A tryptophan stood out in this target, held in a loop where a binder could lay flat, greasy side chains against it. The target was a pterin-binding domain-containing protein from Candidatus Yanofskybacteria, and the binder was a nanobody. Everything said here about structure or binding came out of a computation; nothing was measured at the bench.

Target sequence: MIQIVPSILTNSSEEFEKMMHLIEPHFSSVHLDIADGVFVPNTTIKGIDELEKTRTPLKMAVHLMVWEPENTLETWLNTGVETLIFHIESTGKMDELIIKTREKGKRVGIAINPDTSSEAVGPFVNKIDFVHFMTVNPGFYGSEFKEEVLGKIKDFSQQYPDIEIWVDGGIDLTTAKKVVESGADVLIVGSYFFKQSQDFGEALENMKKVVS

Starting nanobody: QVQLVESGGGLVQPGGSLRLSCAASGSIENFPRTGWYRQAPGKQRELVAHILRRGFAQYADSVKGRFTISRDNAKNTVYLQMNSLKPEDTAVYYCNEIRPPDGSPSPGDDDYEDSWGQGTQVTVSS

Modelled complex:
């Protein structure tokens, strides 16, 4: 069974609240993108204050596109978020991040960018809950869905059949089936919902039909 | 403040190669991210490539496979090797570096600062 999770990418606290309101009637989970302008060139809301003010029933996964996330980890561990996602490219202290996150009872995932080999995750696959494949370059203007990542996902799925696979970037009605066929378990979907759809319920049902 | 000086631009025919250099006035060893941007006439500045301190590089779709970014910490220099140049690569190319904070930042602290060079012109003409 394929899970479809909406993603929020914004630099406005007001927009964050509006997007959360739009999501809540249709979904039980949300994926929040946090970018620091250092690991990637764009900057988002910080997320901590926004999460405290919103008081959402949604299960939250936070995708940390931040440099050396160990420096702010304790702040995230003290929130109600269920899942933290760290980029393999962003830190030399991945073991520490995994251990501390799990000690707080949270799920942990490792994200990799399109050009990063999945071999980089090999030392950690038995210590994490999932691998998160980027199918776009975050922070690049006009970055499009990268079909070449599908082969990497497929190879990883065959090598590690028991590891959950999340896929993030450029997922819409034309790409979703390809992503699922490559071995994805969870689809992280942003602009399809927020920029291309008039009705989230209808948009969700249409995507479910495509990936069924 | 670290000063950045780009060099290596020029006029080249389609299919040619250029190597851009970005020399820093001080050590770049601890800079988390170093990158190249470009701005063509009438267009917004766009990211071309960046390389993280840990050696991971990313490229814009339009240049992937043709351009290679690298950094030489011993020379405090970042390079952009540009092969198979096309007329659409014509732009002013800017070096960008992210300077790390001095001291221990608090959670949520935004101490990182951008440094930019003055730019070097690349012209690819048929």
């Amino acid at each position: 069974m394929i899970q479809i999770v909406p993603s929020i990418l914004t630099n406005s606290s007001e927009e964050f609240e509006k997007m959360m309101h739009l999501i809540e009637p249709h979904f039980s989970s949300v994926h929040l993108d946090i970018a620091d302008g250092v690991f990637v060139p764009n900057t988002t809301i910080k997320g901590i204050d926004e999460l405290e003010k919103t008081r959402t029933p949604l299960k939250m996964a936070v995708h940390l596109m931040v440099w050396e996330p160990e420096n702010t980890l304790e702040t995230w561990l003290n929130t109600g978020v269920e899942t933290l996602i760290f980029h393999i490219e962003s830190t030399g202290k991945m073991d520490e991040l995994i251990i501390k996150t799990r000690e707080k009872g949270k799920r942990v995932g490792i994200a990799i960018n399109p050009d990063t080999s999945s071999e980089a995750v090999g030392p950690f696959v038995n210590k994490i809950d999932f691998v998160h494949f980027m199918t776009v370059n975050p922070g690049f203007y006009g970055s499009e869905f990268k079909e070449e990542v599908l082969g990497k996902i497929k190879d990883f799925s065959q090598q590690y059949p028991d590891i959950e696979i999340w896929v993030d970037g450029g997922i819409d009605l034309t790409t979703a089936k390809k992503v699922v066929e490559s071995g994805a378990d969870v689809l992280i979907v942003g602009s399809y919902f927020f920029k291309q759809s008039q009705d989230f319920g209808e948009a969700l049902e249409n995507m479910k039909k495509v990936v069924s | 403040q670290v000063q950045l000086v780009e060099s290596g631009g020029g006029l080249v025919q389609p299919g040619g190669s250029l190597r851009l250099s970005c020399a820093a006035s001080g050590s770049i060893e601890n800079f988390p991210r170093t990158g190249w941007y470009r701005q063509a006439p009438g267009k917004q500045r766009e990211l071309v490539a960046h390389i993280l301190r840990r050696g991971f590089a990313q490229y814009a779709d339009s240049v992937k496979g043709r351009f290679t970014i690298s950094r030489d910490n011993a020379k405090n220099t970042v390079y952009l090797q540009m092969n198979s140049l096309k007329p659409e690569d014509t732009a002013v190319y800017y070096c960008n570096e992210i300077r790390p904070p001095d001291g221990s930042p608090s959670p949520g602290d935004d101490d990182y600062e951008d440094s930019w060079g003055q730019g070097t012109q690349v012209t690819v003409s048929s």

Residues were numbered straight along each chain, not by an antibody scheme. The tryptophan was the target's Trp67. Around it lay the target's Val38 and Phe39, with Phe140 further off and charged residues such as Lys46, Glu68 and Lys146 between and beyond. In the starting model, the binder's CDR1 sat near Val38, its CDR2 spanned Trp67 to Phe140, and its CDR3 approached Val38 and Lys46. This nanobody was the first incumbent.

The first design carried three mutations: phenylalanine in place of Leu52, lysine in place of Arg53 and asparagine in place of Gly108. Leu52, in CDR2, had rested on the target's Phe39, Trp67 and Glu89. Arg53 beside it had lain against Trp67 and paired with Glu68, while Gly108 in CDR3 had only grazed Thr72. Predicted binding was about level, so the incumbent stayed. Phe52 kept all of Leu52's contacts, perhaps because both side chains are hydrophobic. Lys53 kept Trp67 but lost the salt bridge to Glu68, and Asn108 held nothing on the target.

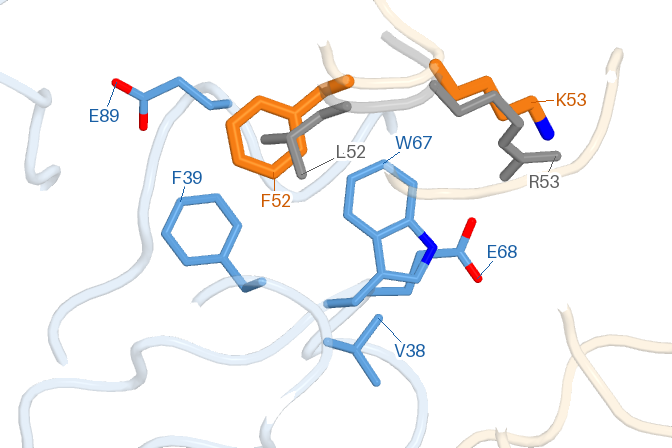
Phenylalanine in place of Leu52 and lysine in place of Arg53, with old side chains in gray, new ones in orange and the target's Val38, Phe39, Trp67, Glu68 and Glu89 in blue. Only one of the repeated predictions is pictured each time, with dashes for its possible hydrogen bonds; the description keeps to bonds found in a majority of the models.

The next design had one mutation, leucine in place of Arg54 in CDR2. The arginine had lain along the target's Trp67 and Thr91 and hydrogen-bonded to the backbone of Ile88 and Thr91. The ranking hardly moved, and the incumbent stayed. Leu54 still covered Trp67 and Thr91 but could not make the hydrogen bonds; the retained hydrophobic contact may have made up for them. The binder's Asp110 also lost its salt bridge with the target's Lys46.

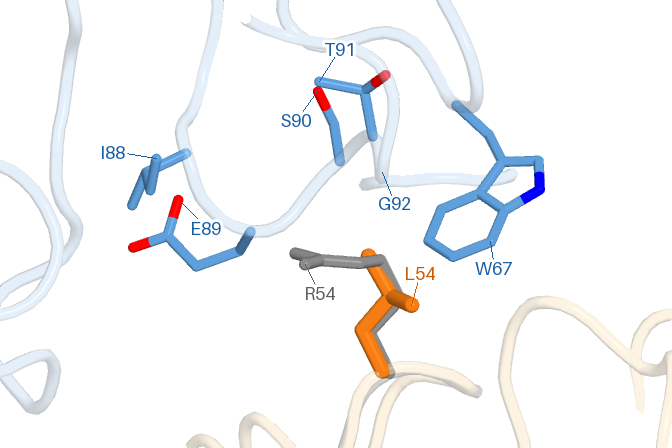
Leucine in place of Arg54, near the target's Trp67, Ile88, Glu89, Ser90, Thr91 and Gly92.

Three mutations came together next: methionine in place of Pro32, tryptophan in place of Arg33 and methionine in place of Arg53. Pro32, in CDR1, had rested on the target's Val38 and Trp67. Arg33 had hydrogen-bonded to the backbone of Gly37 and Val38 and lain against Pro41, and Arg53 had its contacts with Trp67 and Glu68. This design ranked far worse and was dropped. The model did not settle on a trustworthy placement, so the new contacts could not be read, nor the blame divided.

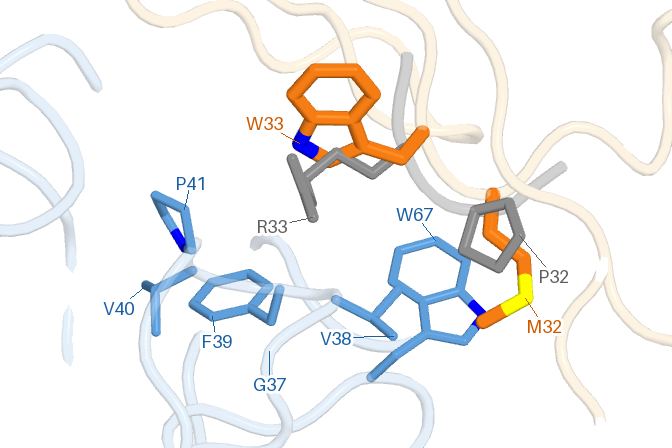
Tryptophan in place of Arg33 and methionine in place of Pro32, near the target's Gly37, Val38, Phe39, Val40, Pro41 and Trp67.

Serine in place of Gln58 was then tried alone. Gln58, in CDR2, had touched the target's Asn113 and Phe140 and hydrogen-bonded to Asn137. Predicted binding was stronger, and Ser58 was carried forward in a new incumbent. The serine kept only Phe140, so the gain came despite fewer contacts. A smaller side chain may simply have suited this spot better, though the contacts themselves did not show why.

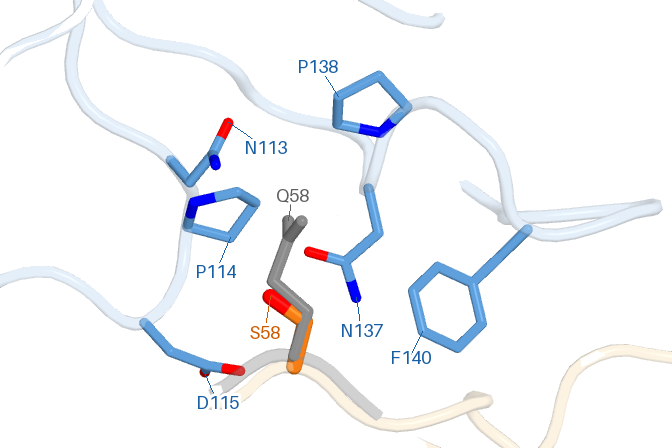
Serine in place of Gln58, near the target's Asn113, Pro114, Asp115, Asn137, Pro138 and Phe140.

On that background, leucine in place of Arg54 returned, now with proline in place of Asp110. Arg54 had the same contacts as before, and Asp110, in CDR3, formed a salt bridge with the target's Lys46. The design ranked level with the incumbent, which was kept. Leu54 again covered Trp67 and Thr91 without the hydrogen bonds. Pro110, having no charge to offer Lys46, made no lasting contact.

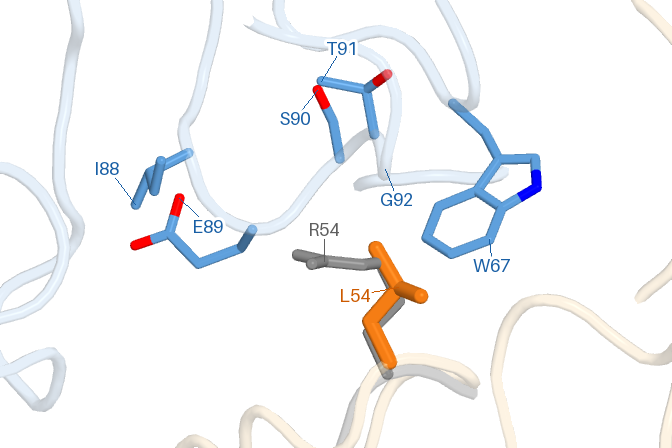
Leucine in place of Arg54, near the target's Trp67, Ile88, Glu89, Ser90, Thr91 and Gly92.

Another design joined serine in place of Thr34, aspartate in place of Gly108 and proline in place of Asp110. Thr34, in CDR1, had no lasting contact with the target; Gly108 had brushed Lys46, and Asp110 had paired with it. Again there was no real change in predicted binding, and none of the three was kept. All three new residues lacked lasting target contacts. Elsewhere the binder's Pro100 came to rest on Val38 and its Tyr112 hydrogen-bonded to the backbone of Gly37, which may have offset the lost salt bridge.

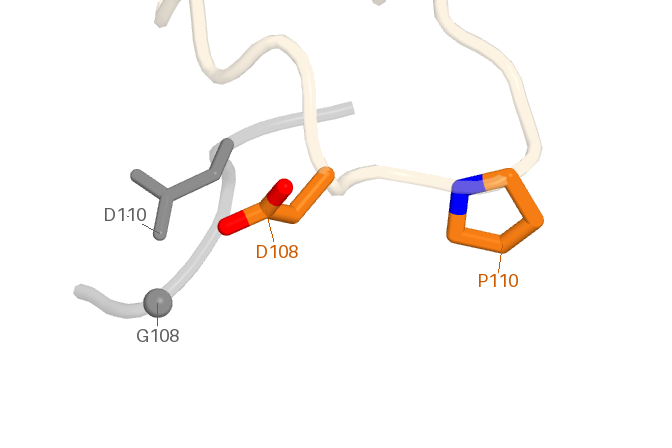
Aspartate in place of Gly108 and proline in place of Asp110, with the old binder laid onto the new pose and no target residue close enough to be drawn.

Serine in place of Thr34 came back, paired with glycine in place of Arg53. Thr34 still touched nothing on the target, while Arg53 lay on Trp67 and paired with Glu68. This design ranked better, and both mutations entered the incumbent. Gly53 merely skimmed Trp67, and the salt bridge was gone. The binder's Arg33 gained a hydrogen bond to the backbone of the target's Val40, which might have helped, but the pair left it open which mutation mattered.

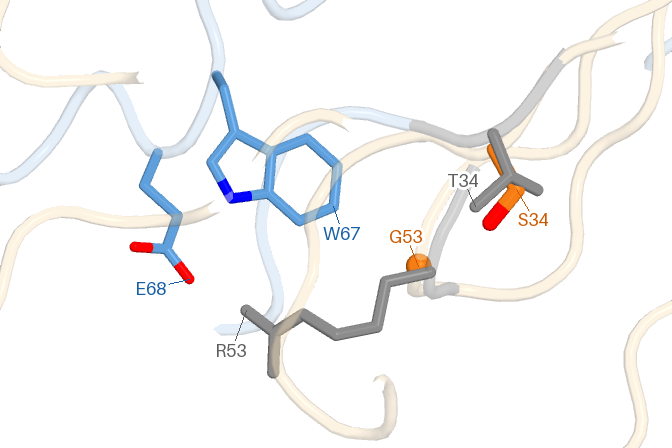
Glycine in place of Arg53 and serine in place of Thr34, near the target's Trp67 and Glu68.

Phenylalanine in place of Arg33 was next, along with glycine in place of Asp110. Arg33 now hydrogen-bonded to the backbone of Val38 and Val40 and lay against Pro41; Asp110 held Lys46. Predicted binding was weaker, and the incumbent stood. Phe33 just grazed Val38, and Gly110 had no lasting contact. Phenylalanine's side chain cannot hydrogen-bond as arginine's does, a likely part of the loss, although the two mutations were not separated.

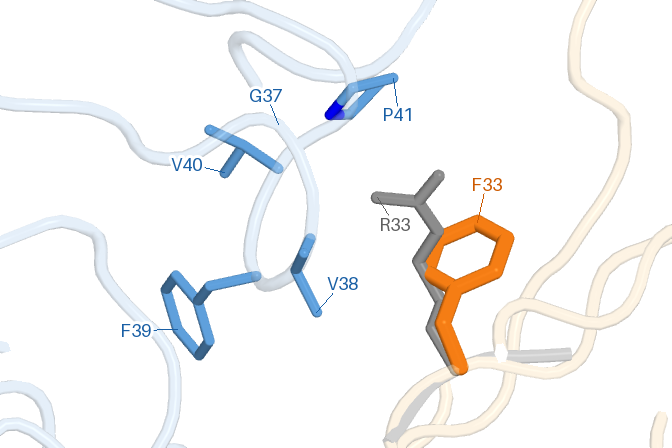
Phenylalanine in place of Arg33, near the target's Gly37, Val38, Phe39, Val40 and Pro41.

Three positions without lasting target contacts changed together: serine in place of Glu29 in CDR1, and glutamate in place of Asp102 and glycine in place of Asp109 in CDR3. The result ranked better, and all three mutations were carried forward. Ser29 and Glu102 still touched nothing, while Gly109 lightly met the target's Asp36 and Val38. Removing a negative charge near Asp36 may have eased repulsion, but no single mutation could be credited.

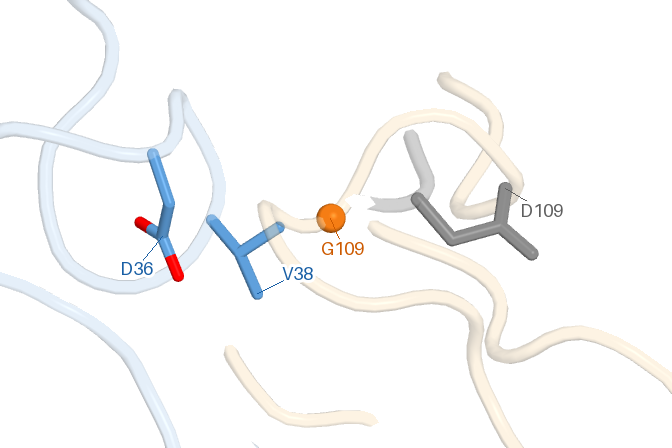
Glycine in place of Asp109, with the old binder laid onto the new pose, near the target's Asp36 and Val38.

Arginine in place of Leu52 was a lone mutation. Leu52 rested on Phe39 and Trp67 in the incumbent. The design ranked far worse and was discarded. Arg52 stayed on Phe39 and hydrogen-bonded to its backbone, but lost Trp67. The binder's Arg54 also let go of Trp67, and Arg33 lost its hydrogen bond to Gly37, while Tyr112 moved onto Trp67. A charged side chain was probably a poor fit between two aromatic residues that leucine had covered.

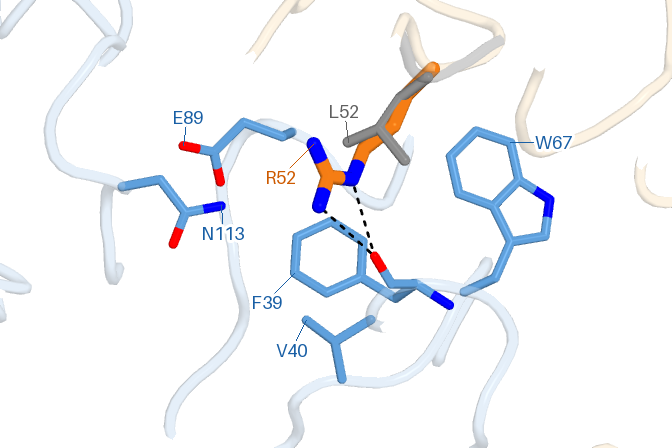
Arginine in place of Leu52, near the target's Phe39, Val40, Trp67, Glu89 and Asn113.

The following design put phenylalanine in place of Pro32 and arginine in place of Asp110. Pro32 rested on Val38 and Trp67, and Asp110 paired with Lys46. It ranked worse than the incumbent, which remained. Phe32 kept both of the proline's contacts, and the binder's Ile98 gained Val38. Arg110 found no lasting partner; its positive charge near Lys46 may have been unfavorable, though Phe32 could not be cleared.

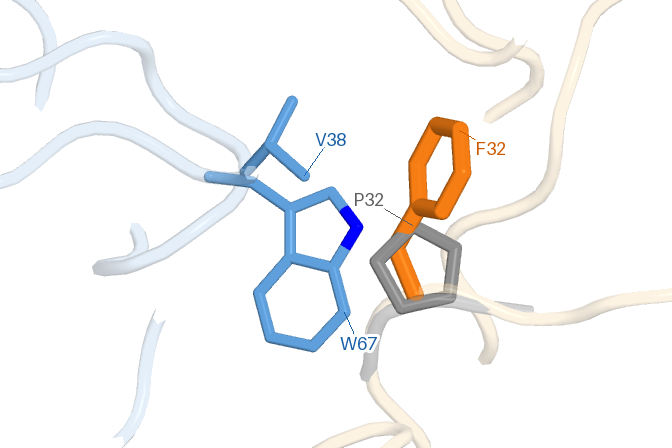
Phenylalanine in place of Pro32, near the target's Val38 and Trp67.

Next came valine in place of Pro32, tyrosine in place of Ile98 and aspartate in place of Tyr112. Pro32 had its usual two contacts, Ile98 only brushed Val38, and Tyr112 lay against Val38. Predicted binding was much weaker, and nothing was kept. Val32 held Trp67 but not Val38, Tyr98 settled on Val38, and Asp112 touched nothing. Arg33 lost Pro41, and Asp110 lost Lys46. A charged aspartate likely suited the hydrophobic Val38 poorly, but the three changes could not be told apart.

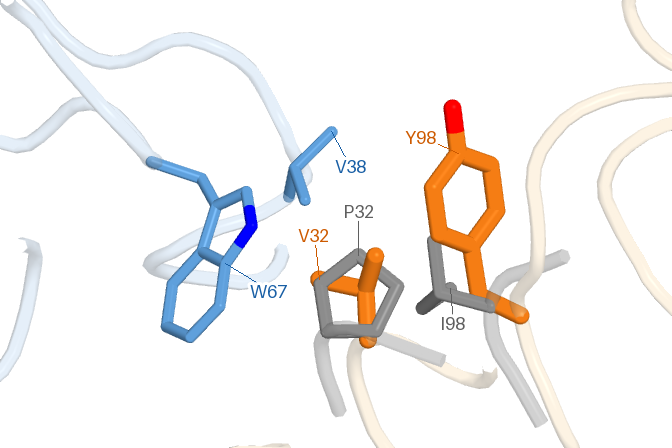
Valine in place of Pro32 and tyrosine in place of Ile98, near the target's Val38 and Trp67.

Methionine in place of Pro32 was then combined with aspartate in place of Gly108 and methionine in place of Gly109. Pro32 covered Val38 and Trp67; Gly108 grazed Asp36, Lys46 and Thr72; Gly109 grazed Asp36 and Val38. The design ranked worse, leaving the incumbent in place. Met32 kept the proline's contacts, Asp108 brushed Lys46, and Met109 lay on Asp36 and Lys46. Ile98 gained Val38 while Leu52 lost Trp67. These mixed contacts did not explain the result.

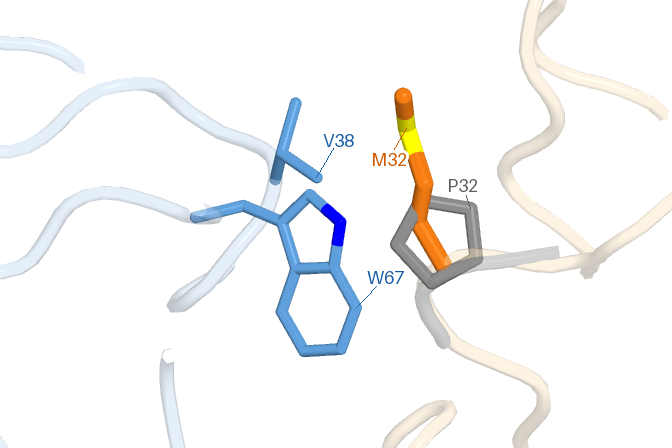
Methionine in place of Pro32, near the target's Val38 and Trp67.

Threonine in place of Tyr59 was tested alone. Tyr59, in CDR2, hydrogen-bonded through its own backbone to the target's Asn137. The ranking was essentially unchanged, and the incumbent stayed. Thr59 made the same bond, as might be expected when the side chain was not involved. The binder's His50 gained Phe140, and Leu52 lost Trp67.

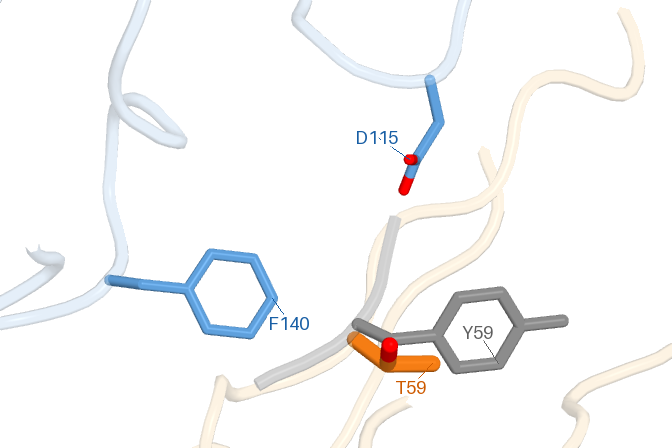
Threonine in place of Tyr59, near the target's Asp115 and Phe140.

Another single mutation put aspartate in place of Pro107 in CDR3, where the proline rested on the target's Thr72. It came out even with the incumbent and was not adopted. Asp107 left Thr72 and brushed Lys46, its opposite charge, while His50 again gained Phe140. One modest contact had apparently been traded for others.

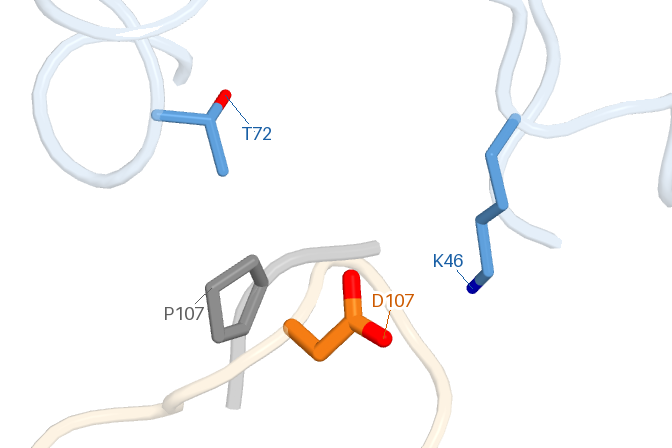
Aspartate in place of Pro107, near the target's Lys46 and Thr72.

The best design was therefore the incumbent with serine at 29, 34 and 58, glycine at 53 and 109, and glutamate at 102. It ranked far better than the starting nanobody, with a confidently predicted interface.

Final nanobody: QVQLVESGGGLVQPGGSLRLSCAASGSISNFPRSGWYRQAPGKQRELVAHILGRGFASYADSVKGRFTISRDNAKNTVYLQMNSLKPEDTAVYYCNEIRPPEGSPSPGGDDYEDSWGQGTQVTVSS

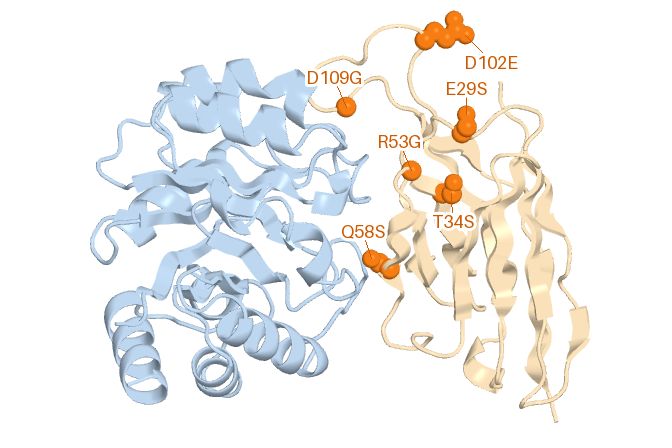
The whole final complex, with the target in pale blue, the binder in pale orange and the side chains that differ from the start as orange spheres.

Taken together, the predictions favored a hydrophobic side chain at binder position 52, against the target's Phe39 and Trp67; arginine there, tested alone, was strongly disfavored. They also favored keeping Pro32 and Arg33, the first on Val38 and Trp67, the second reaching the backbone around Val38. Every replacement at either position fell in a losing design, but always with other mutations. Tyr112 on Val38 looked worth keeping on similarly shared evidence.

Serine at 58, beside Phe140, had the clearest support, having won alone. Glycine at 53 and 109 arrived in winning groups, so its own share stayed uncertain. The salt bridge to Glu68 seemed dispensable, and the one from Asp110 to Lys46 was lost without cost in two designs with proline, though glycine and arginine at 110 both appeared in losing ones. Positions 54, 59 and 107 tolerated the single changes tried. Leu47, Phe56, Ala60, Asp61 and Lys64 also made target contacts in the final model, but were never varied, so their worth remained untested.